# Mutating a nanobody against a DUF1801 domain-containing protein

Our target is a DUF1801 domain-containing protein from a Chloroflexota bacterium: MPKPTSAAAYVAGAPKDKRAALARLRKLIKAAAPKAREGLSYGIVAYKYEEKPLIYVGYAGDHCAVYGYSSFVHAHPELFKDFKQTKGSVHFTPEHPIPDRTITRMIRARMKEIEEGRAATYAKTKRAANASR

Our starting binder is this nanobody, numbered sequentially along its chain: QVQLVESGGGLVQAGGSLRLSCAASGSISNFDLMGWYRQAPGKQRELVAVILSGGQKNYADSVEGRSTISSDNAKNTVYLQLSSLKPEDTAVYYCNAIEDLLGADDPDYNYWGQGTQVTVSS

Computed backbone of the complex, before any changes:
Amino acid sequence: MPKPTSAAAYVAGAPKDKRAALARLRKLIKAAAPKAREGLSYGIVAYKYEEKPLIYVGYAGDHCAVYGYSSFVHAHPELFKDFKQTKGSVHFTPEHPIPDRTITRMIRARMKEIEEGRAATYAKTKRAANASR
Amino acid sequence: QVQLVESGGGLVQAGGSLRLSCAASGSISNFDLMGWYRQAPGKQRELVAVILSGGQKNYADSVEGRSTISSDNAKNTVYLQLSSLKPEDTAVYYCNAIEDLLGADDPDYNYWGQGTQVTVSS
Repeated sequence: MPKPTSAAAYVAGAPKDKRAALARLRKLIKAAAPKAREGLSYGIVAYKYEEKPLIYVGYAGDHCAVYGYSSFVHAHPELFKDFKQTKGSVHFTPEHPIPDRTITRMIRARMKEIEEGRAATYAKTKRAANASR
Repeated sequence: QVQLVESGGGLVQAGGSLRLSCAASGSISNFDLMGWYRQAPGKQRELVAVILSGGQKNYADSVEGRSTISSDNAKNTVYLQLSSLKPEDTAVYYCNAIEDLLGADDPDYNYWGQGTQVTVSS
């Protein structure tokens, strides 16, 4: 099978049980960030807004994942209490999706950080705080 | 600061196999992505294989079917097994780790090892 060269091809090549969940997430991201540029990075779906990373989306094994939202998750732990997480990802399934409103809030919060020149990552923010002690 | 140290490179006959290792100075569970790139003389550095913290693996077309990336969290080490080696696999292989994918374009979150030479002879 040829490797996907677009987000659409990536989703089409995904296992059947994950295609609808990934397509839904792409639709939500496009609605919240219509000027974001969609593509692939590291073999997963990637979005850039004003030339800065916005969100990464992929799948593995029995789940789908969003990457890069550690700071949002840290600030809103109640929104993610029923979702498995690694350090850098939030896992979801077609049967237990991240709610539409939560996805939209994640995207809009990151866009605002980018627009206001505050696009630090969680890791960079933690390092700056530790260094100032 | 995270240090990445590659090992396992060397001279190998075409058709042979090699396992590259990348030992991290800290816990590899702290990274969104770890992986391997390579750079042959006169060419740009290219992705070989990556493993993401969510479990997904991705391979370059040139090594797909001939390579396996894996990790051992207890040893803080990522491996690249290469088989059916060809002279065009000759390159310096670099370990890469990205702490936060939102910072992938920022050198402060994108760590590289010094590289290990792989040379495939006919």

All structures and binding effects here are computed by a model rather than measured.

## Y59H

Introducing Y59H is predicted to raise binding. This CDR2 position hydrogen-bonds to target Lys3 through its backbone before and after, so local contacts don't explain the gain. Elsewhere, binder Glu99 picks up a salt bridge to target Lys87. We keep the mutation.

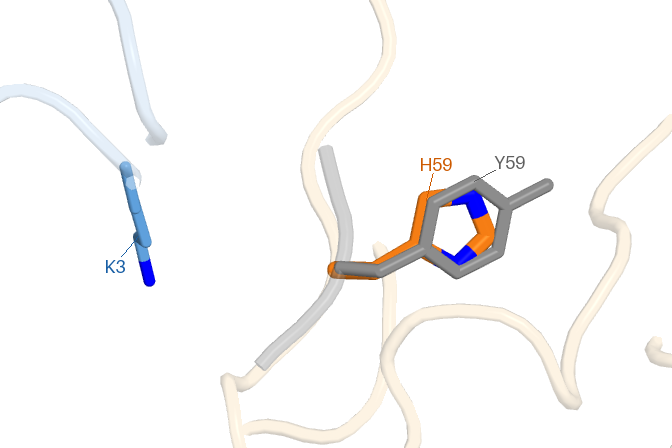
Here is Y59H beside target Lys3, with the old side chain gray, the new one orange and the target blue. Each close-up shows one of several predicted models, with close polar atoms joined by dashes; the text follows the consensus of the predictions, so the two can differ.

## I98N and D106E

With I98N and D106E, modelled binding holds steady. In CDR3, Ile98 leans on target Tyr42 and Asp106 pairs with target Lys124, while neither replacement finds a lasting partner. Binder Leu47 and Val50 now reach Tyr42, perhaps compensating. We leave this candidate behind.

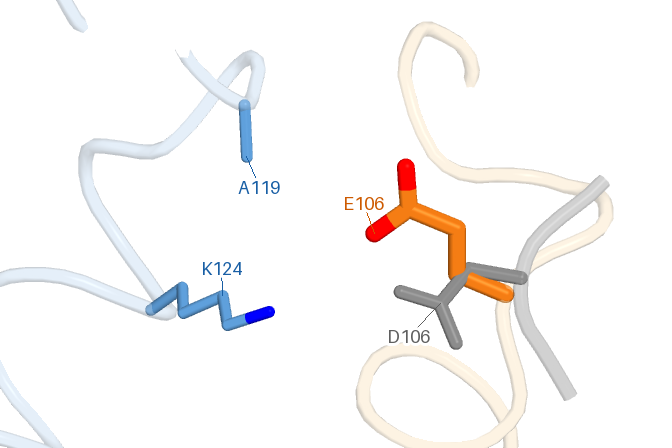
D106E appears with target Ala119 and Lys124.

## L33K and E99Y

Given L33K and E99Y, predicted affinity decreases sharply. In CDR1, Lys33 still meets target Tyr42, but brings a charge to a hydrophobic contact. Binder Tyr99 rests against target Lys87, giving up glutamate's salt bridges to Lys87 and Arg127. Either change could be responsible, and we keep neither.

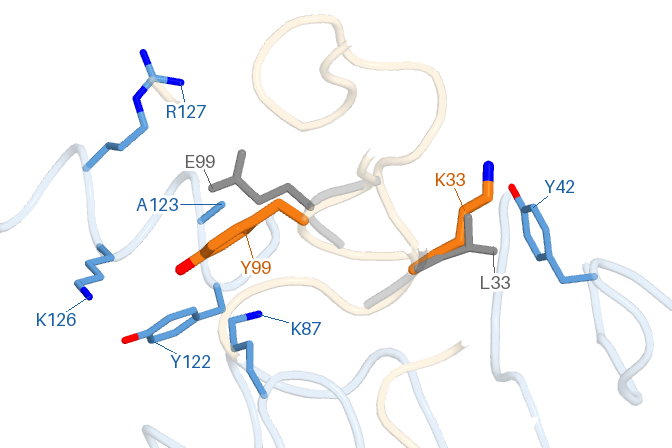
L33K and E99Y appear with target residues including Tyr42, Lys87 and Arg127.

## E99D and A104L

Introducing E99D and A104L is expected to lower binding. In CDR3, the shorter Asp99 retains the bridge to target Arg127 but loses Lys87 and Ala123. Binder Leu104 settles against target Tyr42, which alanine only grazes, yet that apparently cannot offset the losses. We discard the pair.

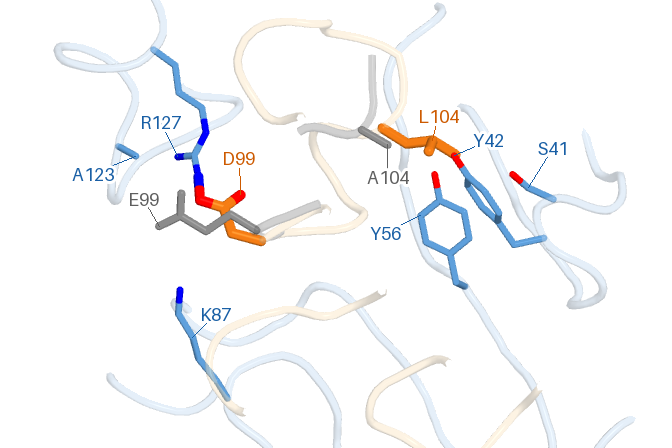
We see E99D and A104L with target residues including Tyr42, Lys87 and Arg127.

## G54A and A104R

With G54A and A104R, computed binding improves. In CDR2, Ala54 preserves the backbone hydrogen bonds to target His63 and Tyr67, and its added methyl brings contact with Tyr67 and His91.

Binder Arg104 lies against target Tyr42 and is long enough to hydrogen-bond to Ser41 and Tyr56. These gains seem to outweigh its proximity to the positive target Lys48 and the loss of binder Glu99's salt bridges. Both mutations join the best design so far, though this candidate cannot divide the credit.

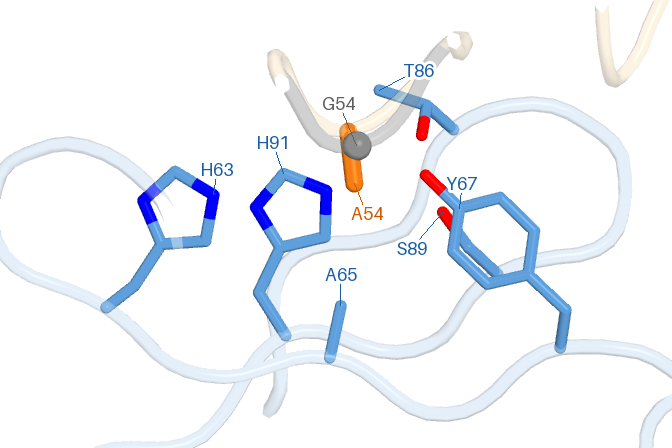
G54A is shown among target residues including His63, Tyr67 and His91.

## D32S and G103L

After D32S and G103L, affinity is expected to increase. In CDR1, Asp32 touches target Tyr67 and hydrogen-bonds to the backbone of Gly88, whereas the small, neutral Ser32 sits against target Lys87. Binder position 103 has no stable contact either way, although its neighbor Leu102 gains target Tyr69. Replacing a flexible glycine might steady CDR3, but the effects cannot be separated. We carry both forward.

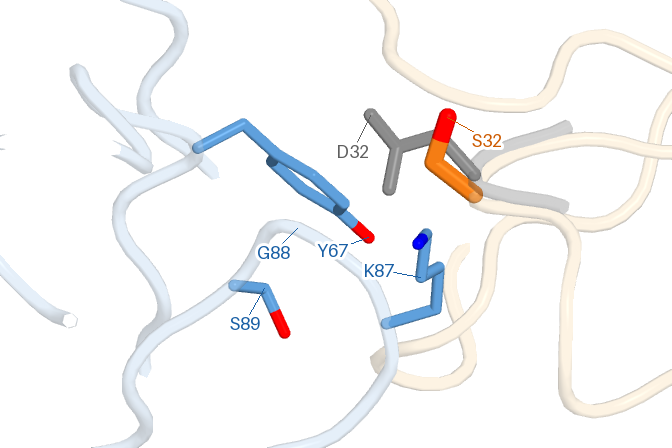
D32S appears with target Tyr67, Lys87, Gly88 and Ser89.

## S53Y

Introducing S53Y lowers predicted binding by a wide margin. In CDR2, Ser53 nestles against target Thr86 and Lys87, hydrogen-bonding to the threonine and to the lysine's backbone. Tyrosine still touches Thr86 but loses those bonds, probably because its ring carries the hydroxyl too far out. Serine stays.

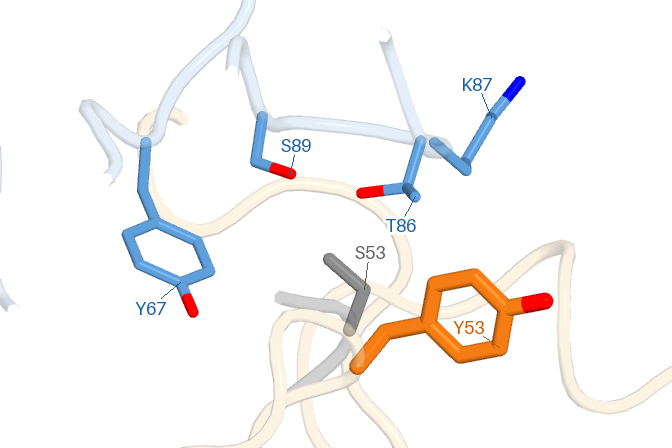
Here is S53Y with target Tyr67, Thr86, Lys87 and Ser89.

## S53D and A54F

With S53D and A54F, modelled binding weakens. The contacts don't readily explain this. Binder Asp53 hydrogen-bonds to target Tyr67, Thr86 and Ser89, while binder Phe54 spreads onto target Ile44, Tyr59 and Ala65, though it loses the backbone bond to Tyr67. Burying a charge or accommodating a ring may cost more than the new contacts return. We drop both.

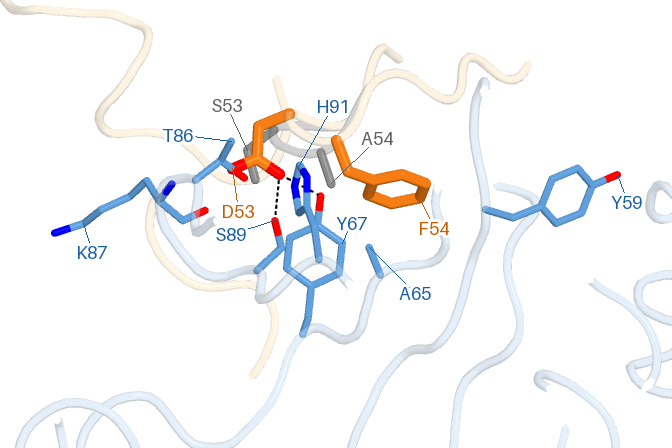
S53D and A54F appear among target residues including Tyr59, Tyr67 and Thr86.

## Q56E

In the event of Q56E, predicted affinity stays put. Glutamate has nearly the shape of glutamine, and at this CDR2 position both touch target Ile44 and Tyr59 and hydrogen-bond to Tyr67. The charge seems tolerated, but we retain glutamine.

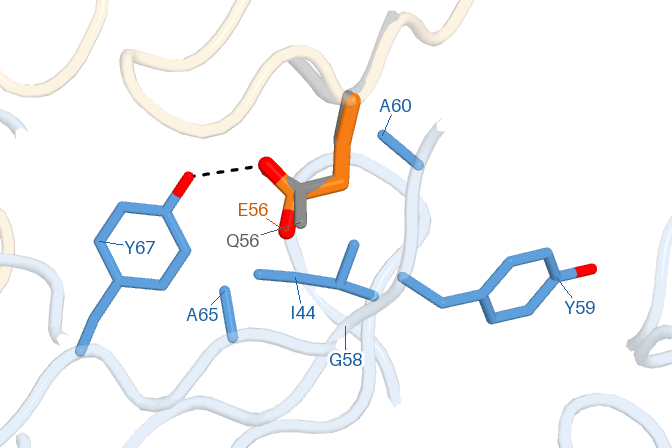
We see Q56E with target residues including Ile44, Tyr59 and Tyr67.

## L52W and R104E

Introducing L52W and R104E is predicted to lower binding. In CDR2, Trp52 keeps leucine's contacts with target Ile44 and Tyr67 and adds Tyr42 and Tyr56. Binder Glu104, however, only brushes the surface, losing arginine's hydrogen bonds to target Ser41 and Tyr56. That loss is a plausible cause, though tryptophan's bulk may also matter. Neither goes forward.

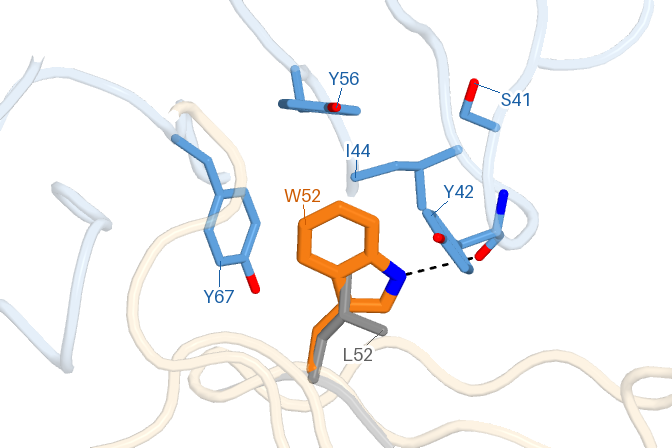
L52W is shown with target Ser41, Tyr42, Ile44, Tyr56 and Tyr67.

## E99W

With E99W, computed binding is essentially unchanged. In the best design so far, Glu99 has already lost its salt bridges and hardly reaches target Lys87, so there is probably little to lose. Tryptophan lies against that lysine without evident benefit, and we pass on it.

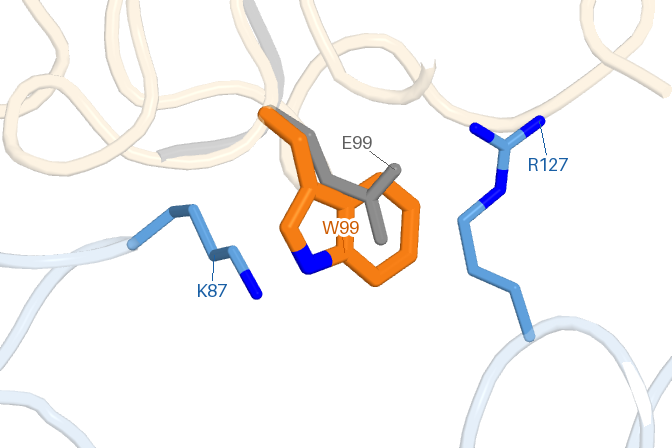
E99W appears with target Lys87 and Arg127.

## N30P and Y111T

Given N30P and Y111T, affinity is expected to decrease. In CDR1, Pro30 meets target Lys87 more fully than asparagine does, while binder position 111 has no lasting contact either way. Binder Leu47 and Val50 slip off target Tyr42, so altered loop shape is a possible explanation. We set this candidate aside.

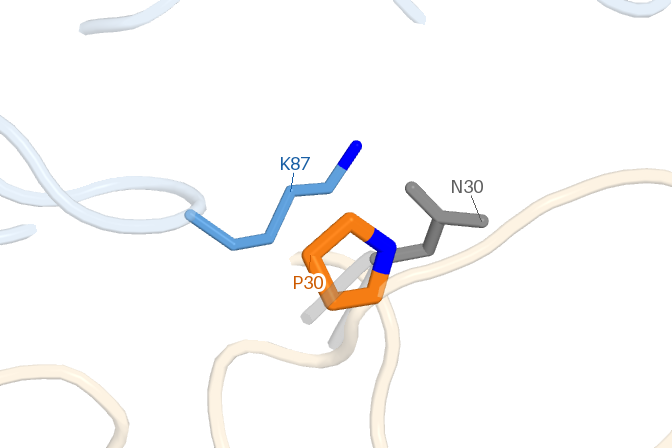
Here is N30P beside target Lys87.

## L33V and L102Y

Introducing L33V and L102Y leaves predicted binding intact. Binder Val33 maintains the hydrophobic contact with target Tyr42. In CDR3, Tyr102 keeps target Gly68 and Arg110 but loses Pro53, Leu54, Tyr56, Tyr69 and the backbone bond to Arg110. New contacts from binder Leu52 and Ile98 to target Tyr42 may compensate. Both leucines stay.

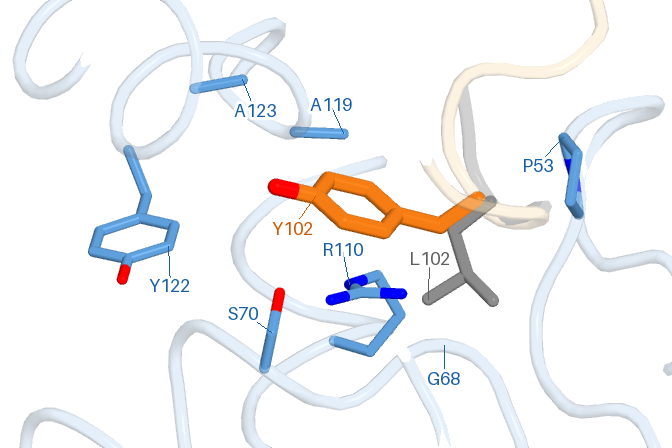
L102Y appears among target residues including Pro53, Gly68 and Arg110.

## A54G and Q56E

With A54G and Q56E, modelled binding weakens. Binder Gly54 keeps its backbone bonds but loses alanine's fit against target Tyr67 and His91. Binder Glu56 trades target Tyr67 for Tyr10, and binder Ser53 loses a hydrogen bond to target Thr86. Since Q56E alone changes little, the missing methyl is the likelier cause. We take neither mutation.

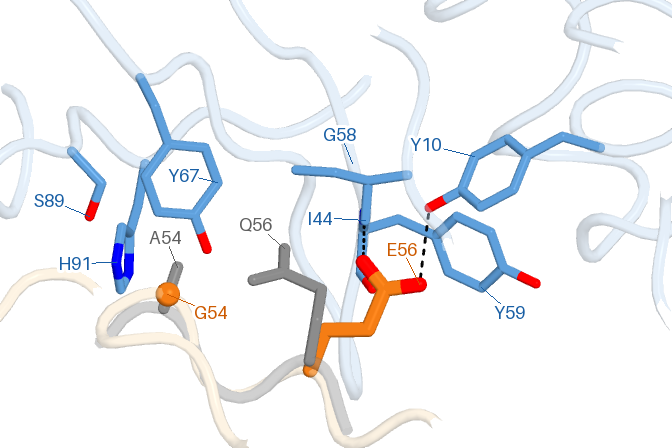
We see A54G and Q56E with target residues including Tyr10, Tyr67 and His91.

## D100N

After D100N, affinity is expected to stay about the same. In CDR3, Asp100 hydrogen-bonds to target Ser70, while asparagine bonds to the backbone of target Tyr69. That exchange suggests the charge is dispensable. We stay with aspartate.

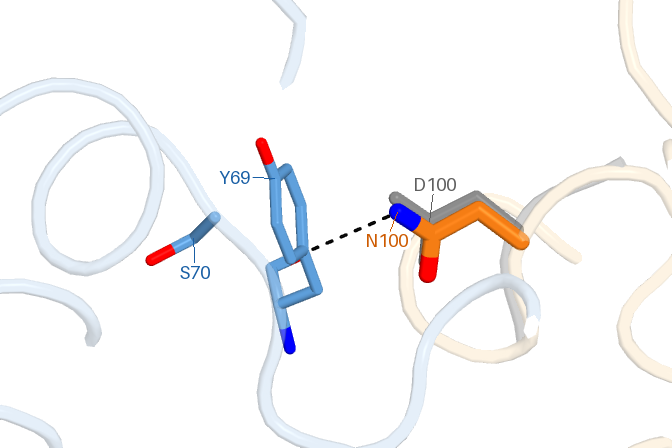
D100N is shown with target Tyr69 and Ser70.

## The design with D32S, G54A, Y59H, G103L and A104R

Our best design overall is predicted to bind far better than the starting nanobody: QVQLVESGGGLVQAGGSLRLSCAASGSISNFSLMGWYRQAPGKQRELVAVILSAGQKNHADSVEGRSTISSDNAKNTVYLQLSSLKPEDTAVYYCNAIEDLLLRDDPDYNYWGQGTQVTVSS

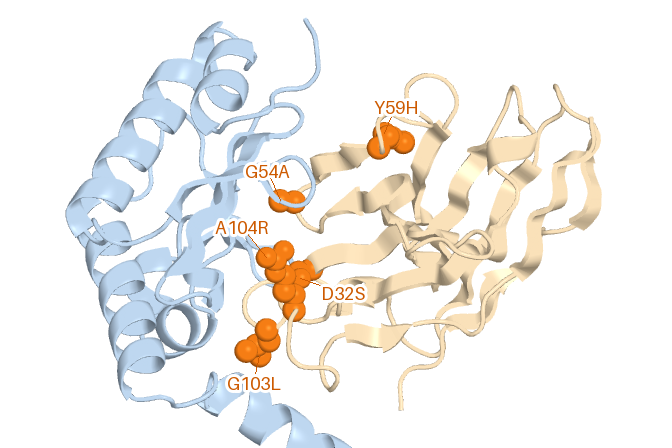
The whole complex shows the target in pale blue, the binder in pale orange and the mutated side chains as orange spheres.

So what does this target want? The predictions favor hydrophobic side chains around its Tyr42, Ile44, Tyr56 and Tyr67, supplied by binder Leu33, Leu52, Leu101 and Leu102. In CDR2, they favor small residues: Ser53 to hydrogen-bond with target Thr86 and Lys87, and Ala54 to fit against target Tyr67 and His91.

They also favor a long hydrogen-bond donor, arginine, at binder position 104, along with Ser32 and Leu103, though that evidence comes from paired mutations. Binder His59 helps for reasons the contacts leave unclear, and positions 56, 99 and 100 each tolerate a substitution in this design.

Above all, the predictions argue against a bulky ring at binder position 53. More tentatively, they discourage glycine or phenylalanine at 54, a charge at 33 and an acid at 104. Extra contact alone does not reliably improve predicted binding.